The target is a winged helix-turn-helix domain-containing protein from a Nanoarchaeota archaeon.

Target sequence: MIKHPELISFILRAKNRKRILSLLEKEYKLPAQLMKETGMYKSHVSRTLKELKDKRLIACKNPDDHTFRFYTLTKKGKVILKEVKEELV

Starting nanobody, numbered sequentially along the chain: QVQLQESGGGLVQAGGSLRLSCAASRSIYRLYVMNWYRQPPGMQRELVATISSSGFTSYADSVKGRFTISRDRARNTVYLQMNSLKPEDTGVYYCNAFLKGGLTSPDGDYWGQGTQVTVSS

Structure prediction before any mutation:
């Protein structure tokens, strides 16, 4: 049963959205770490993080730190990522 | 439950070196992101170095090239080697660890008590 078809579609329509969510499931990560792990340019990582944050799938742990912004999945992000993984088998 | 204990702080002359240690409790922390923060006198706490579970490191600009974060996985210990110390490096240094929870377990955010580093001119 698909509970969030719009969010699942949003994630599946860009491979980088799922990829970043999957990396953030493992541990808190900085944008620079995501760049290294995905091979994406800084602008692409920043845009993807903003898109995921706007959907409340991720959050910044330390938003007042201008130099180090650790990102992680929200509870919603964890649930939606599980549903995305089940959809793809 | 995680307990973190720092050691290695003290008084040192400018240009000198110190090595800080942060020992984690016997609980397994293989997926932790480990961090060193510092709080200079009268200022907010700031992150100076981080090491991920995979060994990715990042540093604040003010310490790059002078500080090195490393870890000993077998001993659950993280180190901060501080070289070419400046008076501006004076402050209380805190060890911090982030633990990712699963679907049903909360994330963890653990702090040590801090160790004083004083760099005299």
């Amino acid at each position: 049963m698909i509970k969030h078809p719009e969010l699942i579609s949003f994630i599946l329509r860009a491979k980088n959205r799922k990829r970043i969510l999957s990396l953030l499931e493992k541990e808190y990560k900085l944008p620079a770490q995501l760049m290294k792990e995905t091979g994406m340019y800084k602008s692409h990582v920043s845009r993807t993080l903003k898109e995921l944050k706007d959907k409340r799938l991720i959050a910044c742990k330390n938003p007042d730190d201008h130099t180090f912004r650790f990102y992680t999945l929200t509870k919603k992000g964890k649930v939606i990522l599980k549903e995305v993984k089940e959809e793809l088998v | 439950q995680v307990q973190l204990q720092e050691s290695g702080g003290g008084l040192v002359q400018a240009g000198g070196s110190l090595r800080l240690s942060c020992a984690a409790s016997r609980s397994i922390y293989r997926l932790y992101v480990m961090n060193w923060y510092r709080q200079p006198p009268g200022m907010q706490r700031e992150l100076v170095a981080t090491i991920s579970s995979s060994g990715f490191t990042s540093y604040a600009d003010s310490v790059k090239g002078r500080f090195t974060i490393s870890r000993d996985r077998a001993r659950n210990t993280v180190y901060l080697q501080m070289n070419s110390l400046k008076p501006e490096d004076t402050g209380v240094y805190y060890c911090n660890a982030f633990l990712k929870g699963g679907l049903t377990s909360p994330d963890g955010d653990y702090w040590g008590q801090g160790t004083q580093v004083t760099v005299s001119s």

All structures and effects on binding described here are computed predictions, not measurements.

Trial 1. What happens when the binder's D at position 109, a CDR3 residue that forms a salt bridge with target K61, is changed to F?

Prediction: A large loss, and the starting design stays. The variant cannot be placed on the target with any confidence. An aromatic ring has no charge to offer the lysine, so the result suggests that the salt bridge helps anchor CDR3.

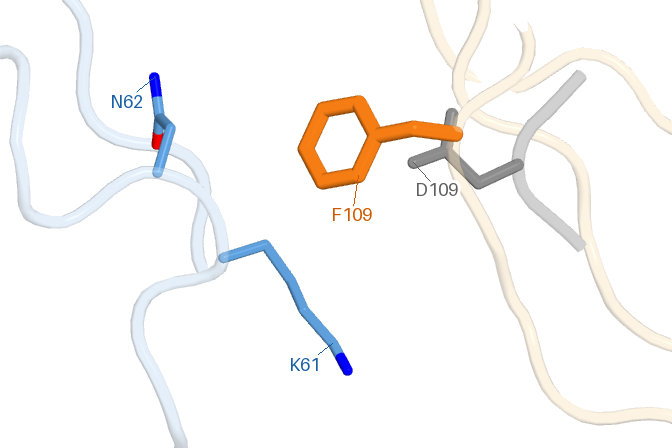
D to F at position 109 beside target K61 and N62, with the old side chain in gray, the new one in orange and target residues in blue. Each close-up shows one of several predicted models, with close polar atoms joined by dashes; a bond that most other predictions lack is treated as absent in the text.

Trial 2. The backbone of binder G102, in CDR3, hydrogen-bonds to target K78. What does G to S at position 102 do?

Prediction: The loss is large. The nanobody binds in a different modelled pose, where S102 makes no lasting contact with the target. Glycine allows backbone angles that other residues resist, and the loop may need that freedom here.

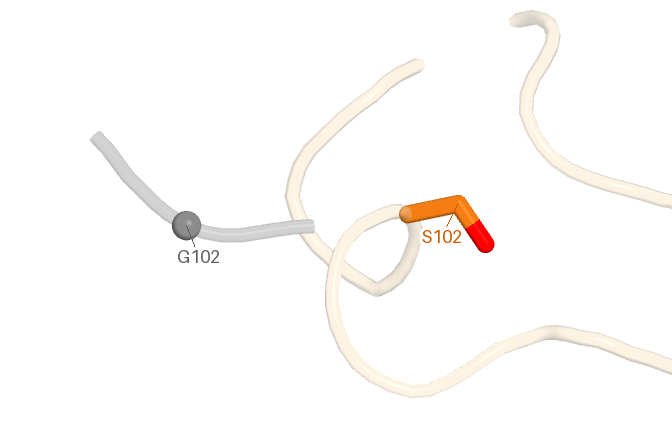
G to S at position 102, with the old binder laid onto the new pose and no target residue near enough to draw.

Trial 3. How does S to H at position 53 fare, given that this CDR2 serine hydrogen-bonds to target E27?

Prediction: It brings a loss. The pose changes, and H53 finds no consistent partner on the target. Histidine can form hydrogen bonds too, but its ring is probably too bulky to stand in for a small hydroxyl beside E27.

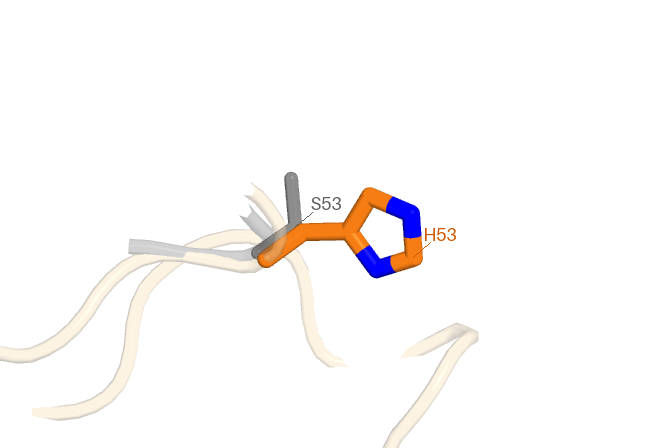
S to H at position 53, with the old binder laid onto the new pose and no target residue within drawing range.

Trial 4. Binder F56, in CDR2, lies against A32, Q33 and K36 on a target helix. What follows from F to T at position 56?

Prediction: A large loss follows. T56 reaches only target Q33. The broad ring could cover the alanine and the hydrocarbon parts of the glutamine and lysine together, and a short threonine likely leaves much of that surface bare.

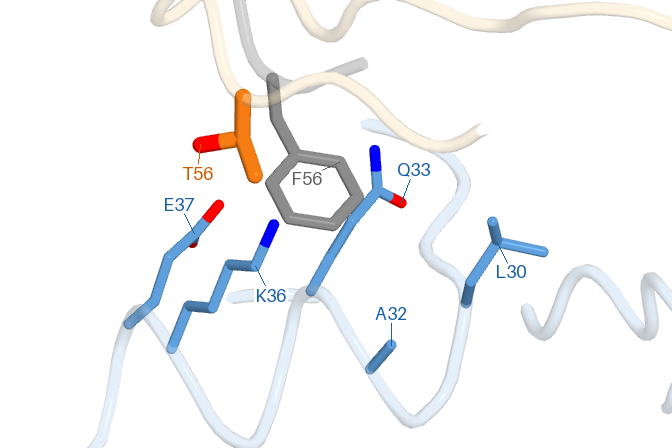
F to T at position 56, with target L30, A32, Q33, K36 and E37.

Trial 5. What about N to E at position 35, a CDR1 residue that only grazes target F70?

Prediction: This is a large loss, and no reliable pose emerges. So light a contact does not explain the result by itself. The site may be a tight one, poorly suited to a longer, charged side chain next to an aromatic ring.

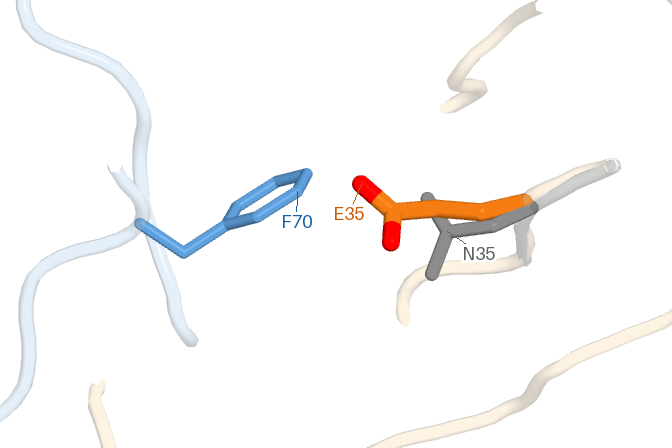
N to E at position 35 near target F70, with the variant laid onto the earlier design's pose.

Trial 6. Binder D107, in CDR3, is in faint contact with target Y28. What is the effect of D to I at position 107?

Prediction: The effect is a loss. I107 rests against target A32, but in a different pose. Replacing a charged loop residue with a greasy one may favor another arrangement, and the new hydrophobic contact apparently does not make up for the one abandoned.

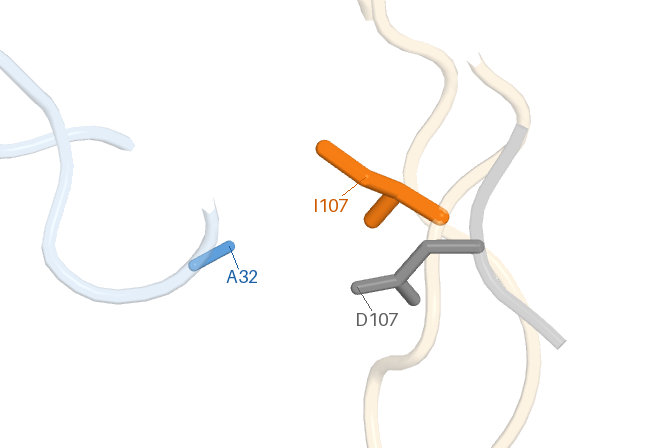
D to I at position 107 with target A32, the old binder laid onto the new pose.

Trial 7. Binder L99, also in CDR3, just brushes target Y28. What comes of L to V at position 99?

Prediction: Essentially no change, so the leucine stays. V99 brushes Y28 in the same way, and neighboring binder K100 picks up a hydrogen bond to the backbone of target L73 without a net benefit. A side chain so marginal to the interface seems able to shrink a little at no cost.

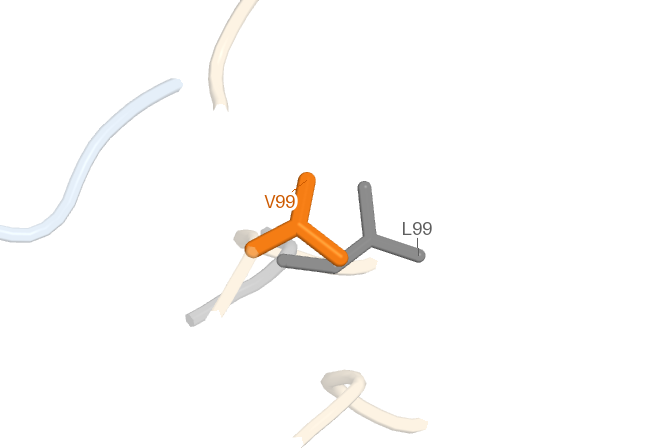
L to V at position 99, with no target residue close enough to draw.

Trial 8. In CDR2, binder S58 makes only slight contact with target L30 and F68. How does S to M at position 58 turn out?

Prediction: It comes out about even and is not kept. The pose is different, however: M58 lies against target Y28, K61 and F70, and its backbone hydrogen-bonds to Y28. The flexible, hydrophobic side chain appears to trade one fit for a comparable one.

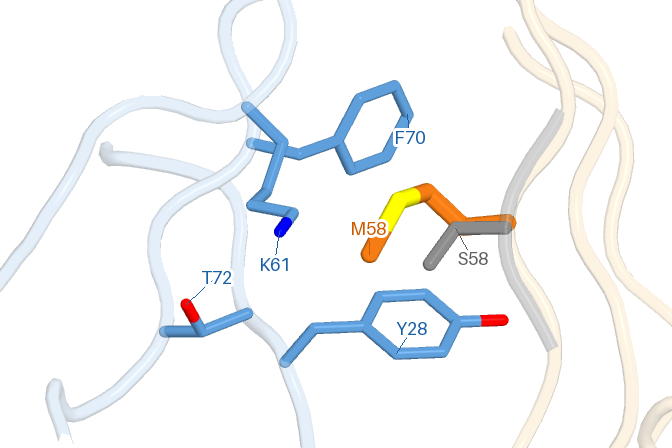
S to M at position 58 with target Y28, K61, F70 and T72, the old binder laid onto the new pose.

Trial 9. With the same serine at the edge of target L30 and F68, what does S to D at position 58 do?

Prediction: A loss. In a different pose, D58 contacts target Y28 and K61, with a backbone hydrogen bond to the first and a salt bridge to the second. A short acid probably suits the hydrophobic L30 and F68 poorly, and a salt bridge formed elsewhere need not improve the interface as a whole.

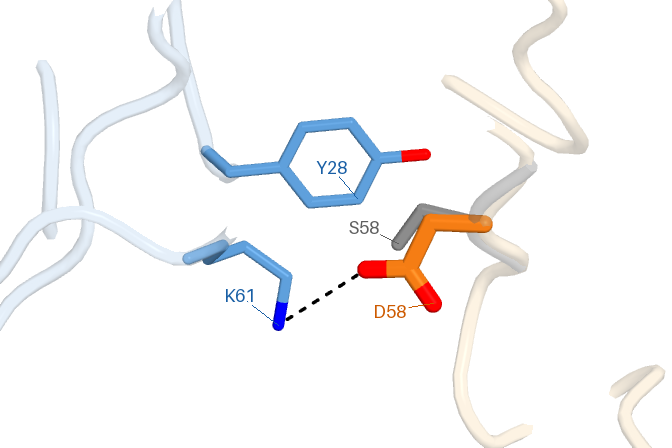
S to D at position 58 with target Y28 and K61, the old binder laid onto the new pose.

Trial 10. What if the serine that hydrogen-bonds to target E27 is replaced again, this time by S to R at position 53?

Prediction: The design takes a loss. R53 hydrogen-bonds to E27 through its backbone, but forms no salt bridge despite the opposite charges. Together with the histidine result, this suggests that the site prefers a small hydroxyl to a large polar group.

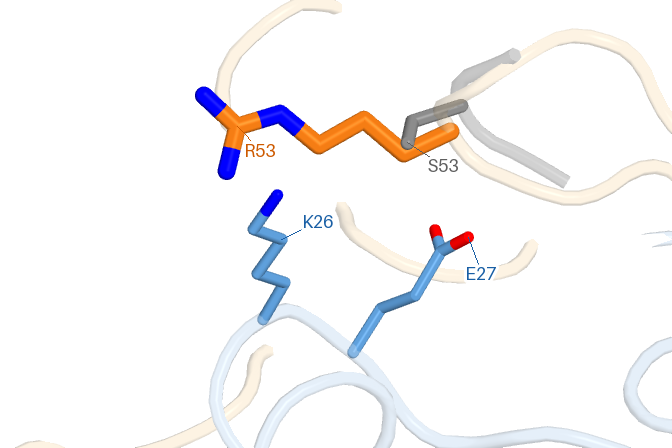
S to R at position 53, with target K26 and E27.

Trial 11. How does the design respond to S to W at position 58, where the serine skims target L30 and F68?

Prediction: With a large loss. No dependable pose is found for the variant. Although both target neighbors are hydrophobic, the rigid double ring of tryptophan is probably more than the space beside them can hold.

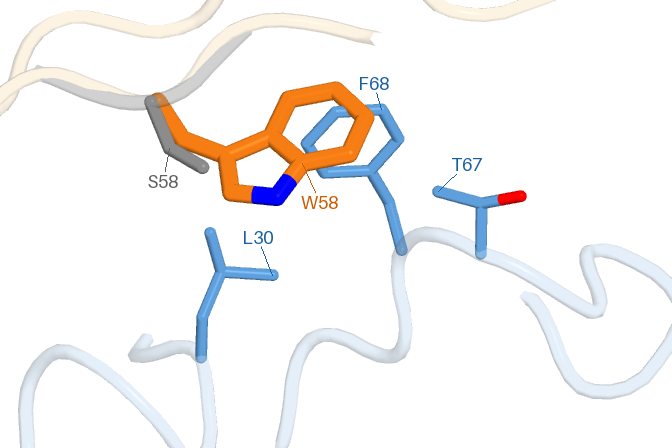
S to W at position 58 near target L30, T67 and F68, with the variant laid onto the earlier design's pose.

Trial 12. And S to Q at position 58, starting from the same light contact with target L30 and F68?

Prediction: A gain, and this variant becomes the best design so far. Q58 nestles against L30 and F68 and hydrogen-bonds to the backbone of target T67. Glutamine seems to meet two needs, with a slim stem for the hydrophobic pair and a neutral amide at the right reach for the backbone. Methionine has similar length but lacks that polar tip.

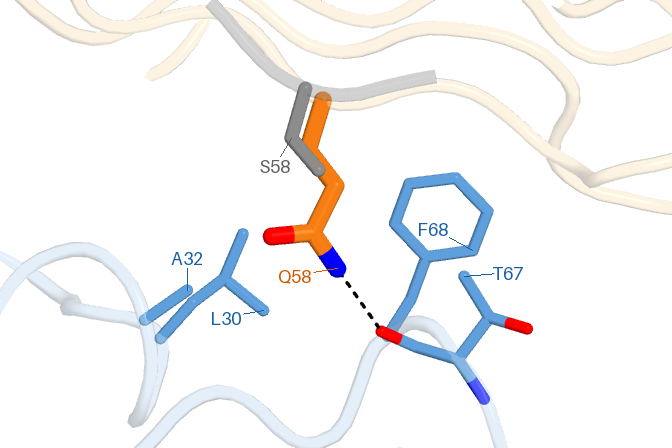
S to Q at position 58, with target L30, A32, T67 and F68.

Trial 13. In the design carrying Q58, binder L103 in CDR3 sits against the target strand residues A59 and T72. What does L to G at position 103 bring?

Prediction: It brings a gain, and the best design so far now carries both Q58 and G103. The glycine's backbone hydrogen-bonds to target Y28. Losing the side chain may let the loop bend closer to the target, which seems to be worth more than the leucine's packing.

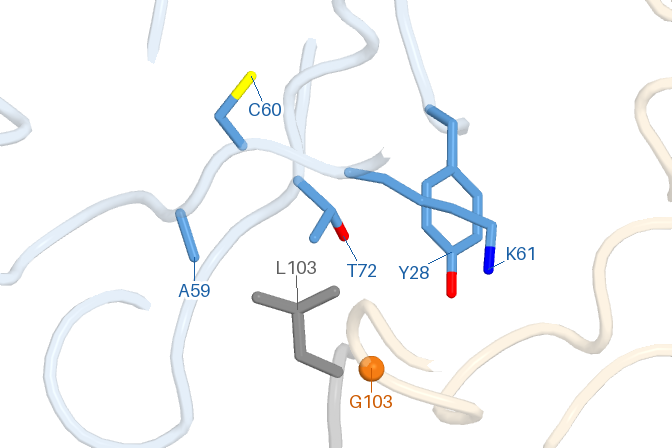
L to G at position 103, with target Y28, A59, C60, K61 and T72.

Trial 14. Binder S52, in CDR2, lightly touches target E27 and Q33. What results from S to I at position 52?

Prediction: A large loss results. I52 presses against Q33, but the pose shifts. Binder V33 loses its packing on target E27, binder S53 its backbone hydrogen bond to E27, and binder F56 its contact with target K36. The branched side chain probably acts as a wedge, pushing its neighbors off their partners.

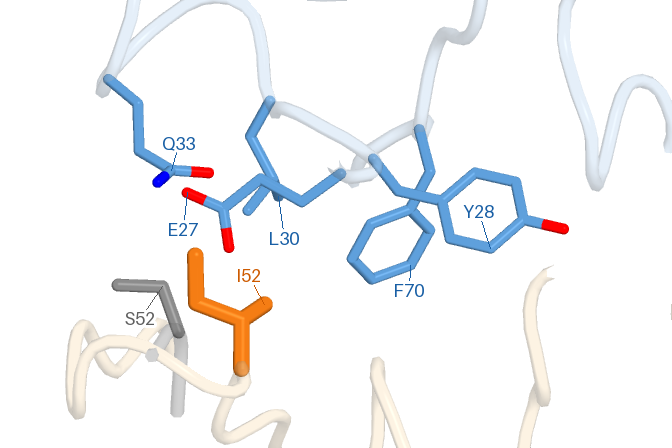
S to I at position 52, with target E27, Y28, L30, Q33 and F70.

Trial 15. The backbone of binder G103 hydrogen-bonds to target Y28. What happens with G to W at position 103?

Prediction: There is a large loss. The pose shifts, and W103 settles against another patch, made of target P31, K42, V45, S46 and L49. The ring finds hydrophobic company, but likely by drawing the loop away from Y28. Of the three residues seen at this position, the smallest does best.

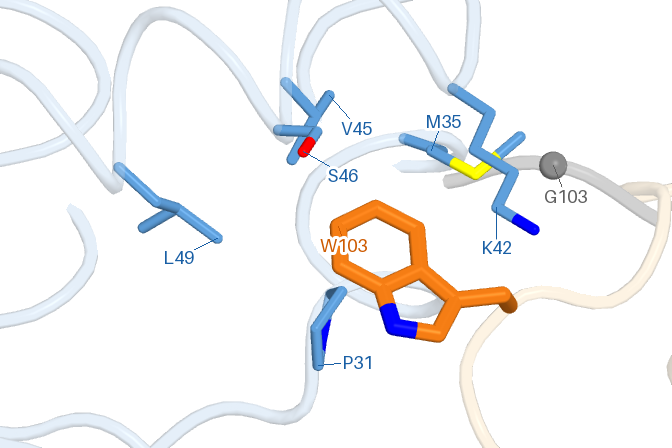
G to W at position 103 with target P31, M35, K42, V45, S46 and L49, the old binder laid onto the new pose.

Trial 16. Binder Q58 contacts target L30, T67 and F68 and hydrogen-bonds to the T67 backbone. How does Q to N at position 58 compare?

Prediction: It shows a large loss against the best design so far. The nanobody takes a different pose, with N58 lying against target Y28 and hydrogen-bonding to it through its own backbone. Asparagine keeps the amide but is one carbon shorter, so it probably cannot both cover L30 and F68 and reach T67.

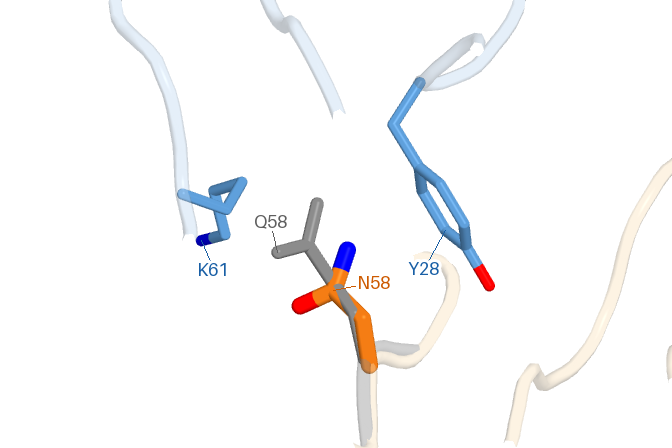
Q to N at position 58 with target Y28 and K61, the old binder laid onto the new pose.

Trial 17. Binder Y59, in CDR2, has only glancing contact with target T67 and F68. What does Y to W at position 59 do?

Prediction: The outcome is a loss. W59 touches the same two residues just as lightly, so the larger ring adds nothing at the interface. The contacts do not explain why it does worse.

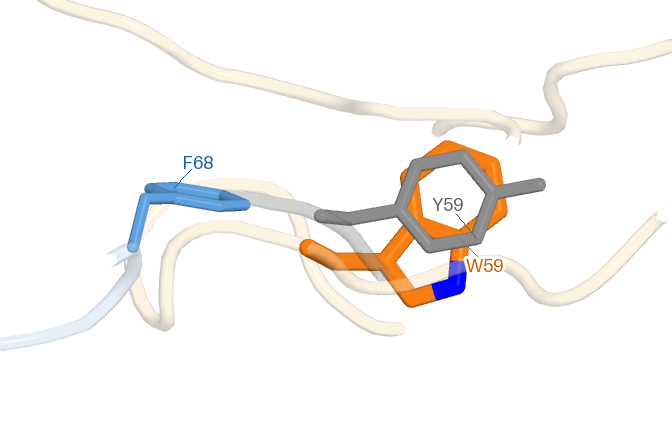
Y to W at position 59, with target F68.

Trial 18. What is the effect of N to I at position 35, where the binder's asparagine grazes target F70?

Prediction: The loss is large. I35 does pack against F70, and binder K100 gains a backbone-to-backbone hydrogen bond with target Y28. However, binder V33 and S53 lose their packing and backbone hydrogen bond, respectively, with target E27, and binder Q58 loses its bond to the T67 backbone. Since glutamate also does badly here, the site may have little tolerance for a side chain longer or bulkier than asparagine.

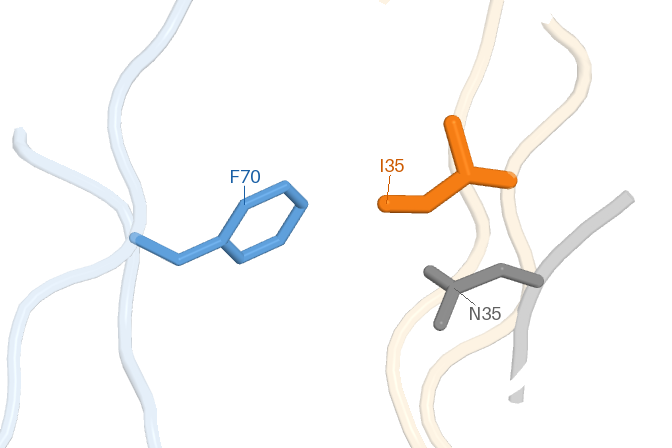
N to I at position 35, with target F70.

The best design overall carries two changes, S to Q at position 58 and L to G at position 103. Together they give a large predicted gain over the start, though confidence in the modelled interface is only moderate.

Final sequence: QVQLQESGGGLVQAGGSLRLSCAASRSIYRLYVMNWYRQPPGMQRELVATISSSGFTQYADSVKGRFTISRDRARNTVYLQMNSLKPEDTGVYYCNAFLKGGGTSPDGDYWGQGTQVTVSS

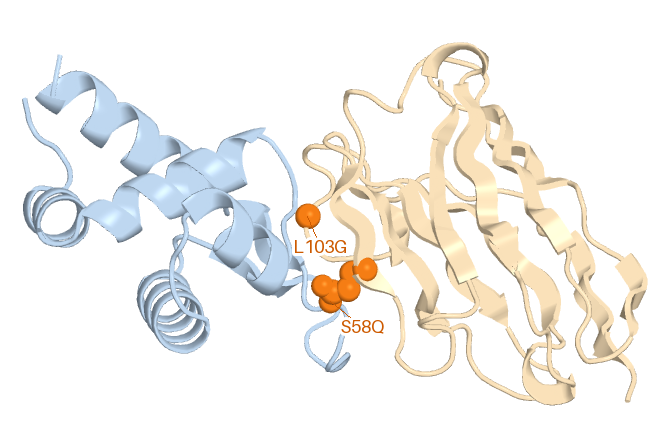
The whole final complex, with the target in pale blue, the binder in pale orange and the side chains that differ from the start as orange spheres.

What does this target want from a binder? The predictions favor covering its aromatic residues Y28, F68 and F70, with well-placed polar contacts around them. In the final model, binder V33, L47, T50, A60 and F98 supply much of that cover, although no trial tests them.

In CDR2, the predictions favor a small serine at 52, a serine at 53 to hydrogen-bond with target E27, and a broad ring at 56 to lie over target A32, Q33 and K36. Position 58 does best with glutamine, which is long enough to pack against target L30 and F68 and polar enough to bond with the T67 backbone. In CDR3, they favor an acid at 109 to pair with target K61, and glycines at 102 and 103. There the backbone does much of the work, with binder L99 and G103 bonding to target Y28 and binder S105 to target K61.

The predictions disfavor extra bulk at binder positions 35, 52, 53, 59 and 103, a short acid, short amide or very large ring at 58, and isoleucine in place of the acid at 107. Above all, they argue against changes that win one new contact by moving the nanobody off those it already has.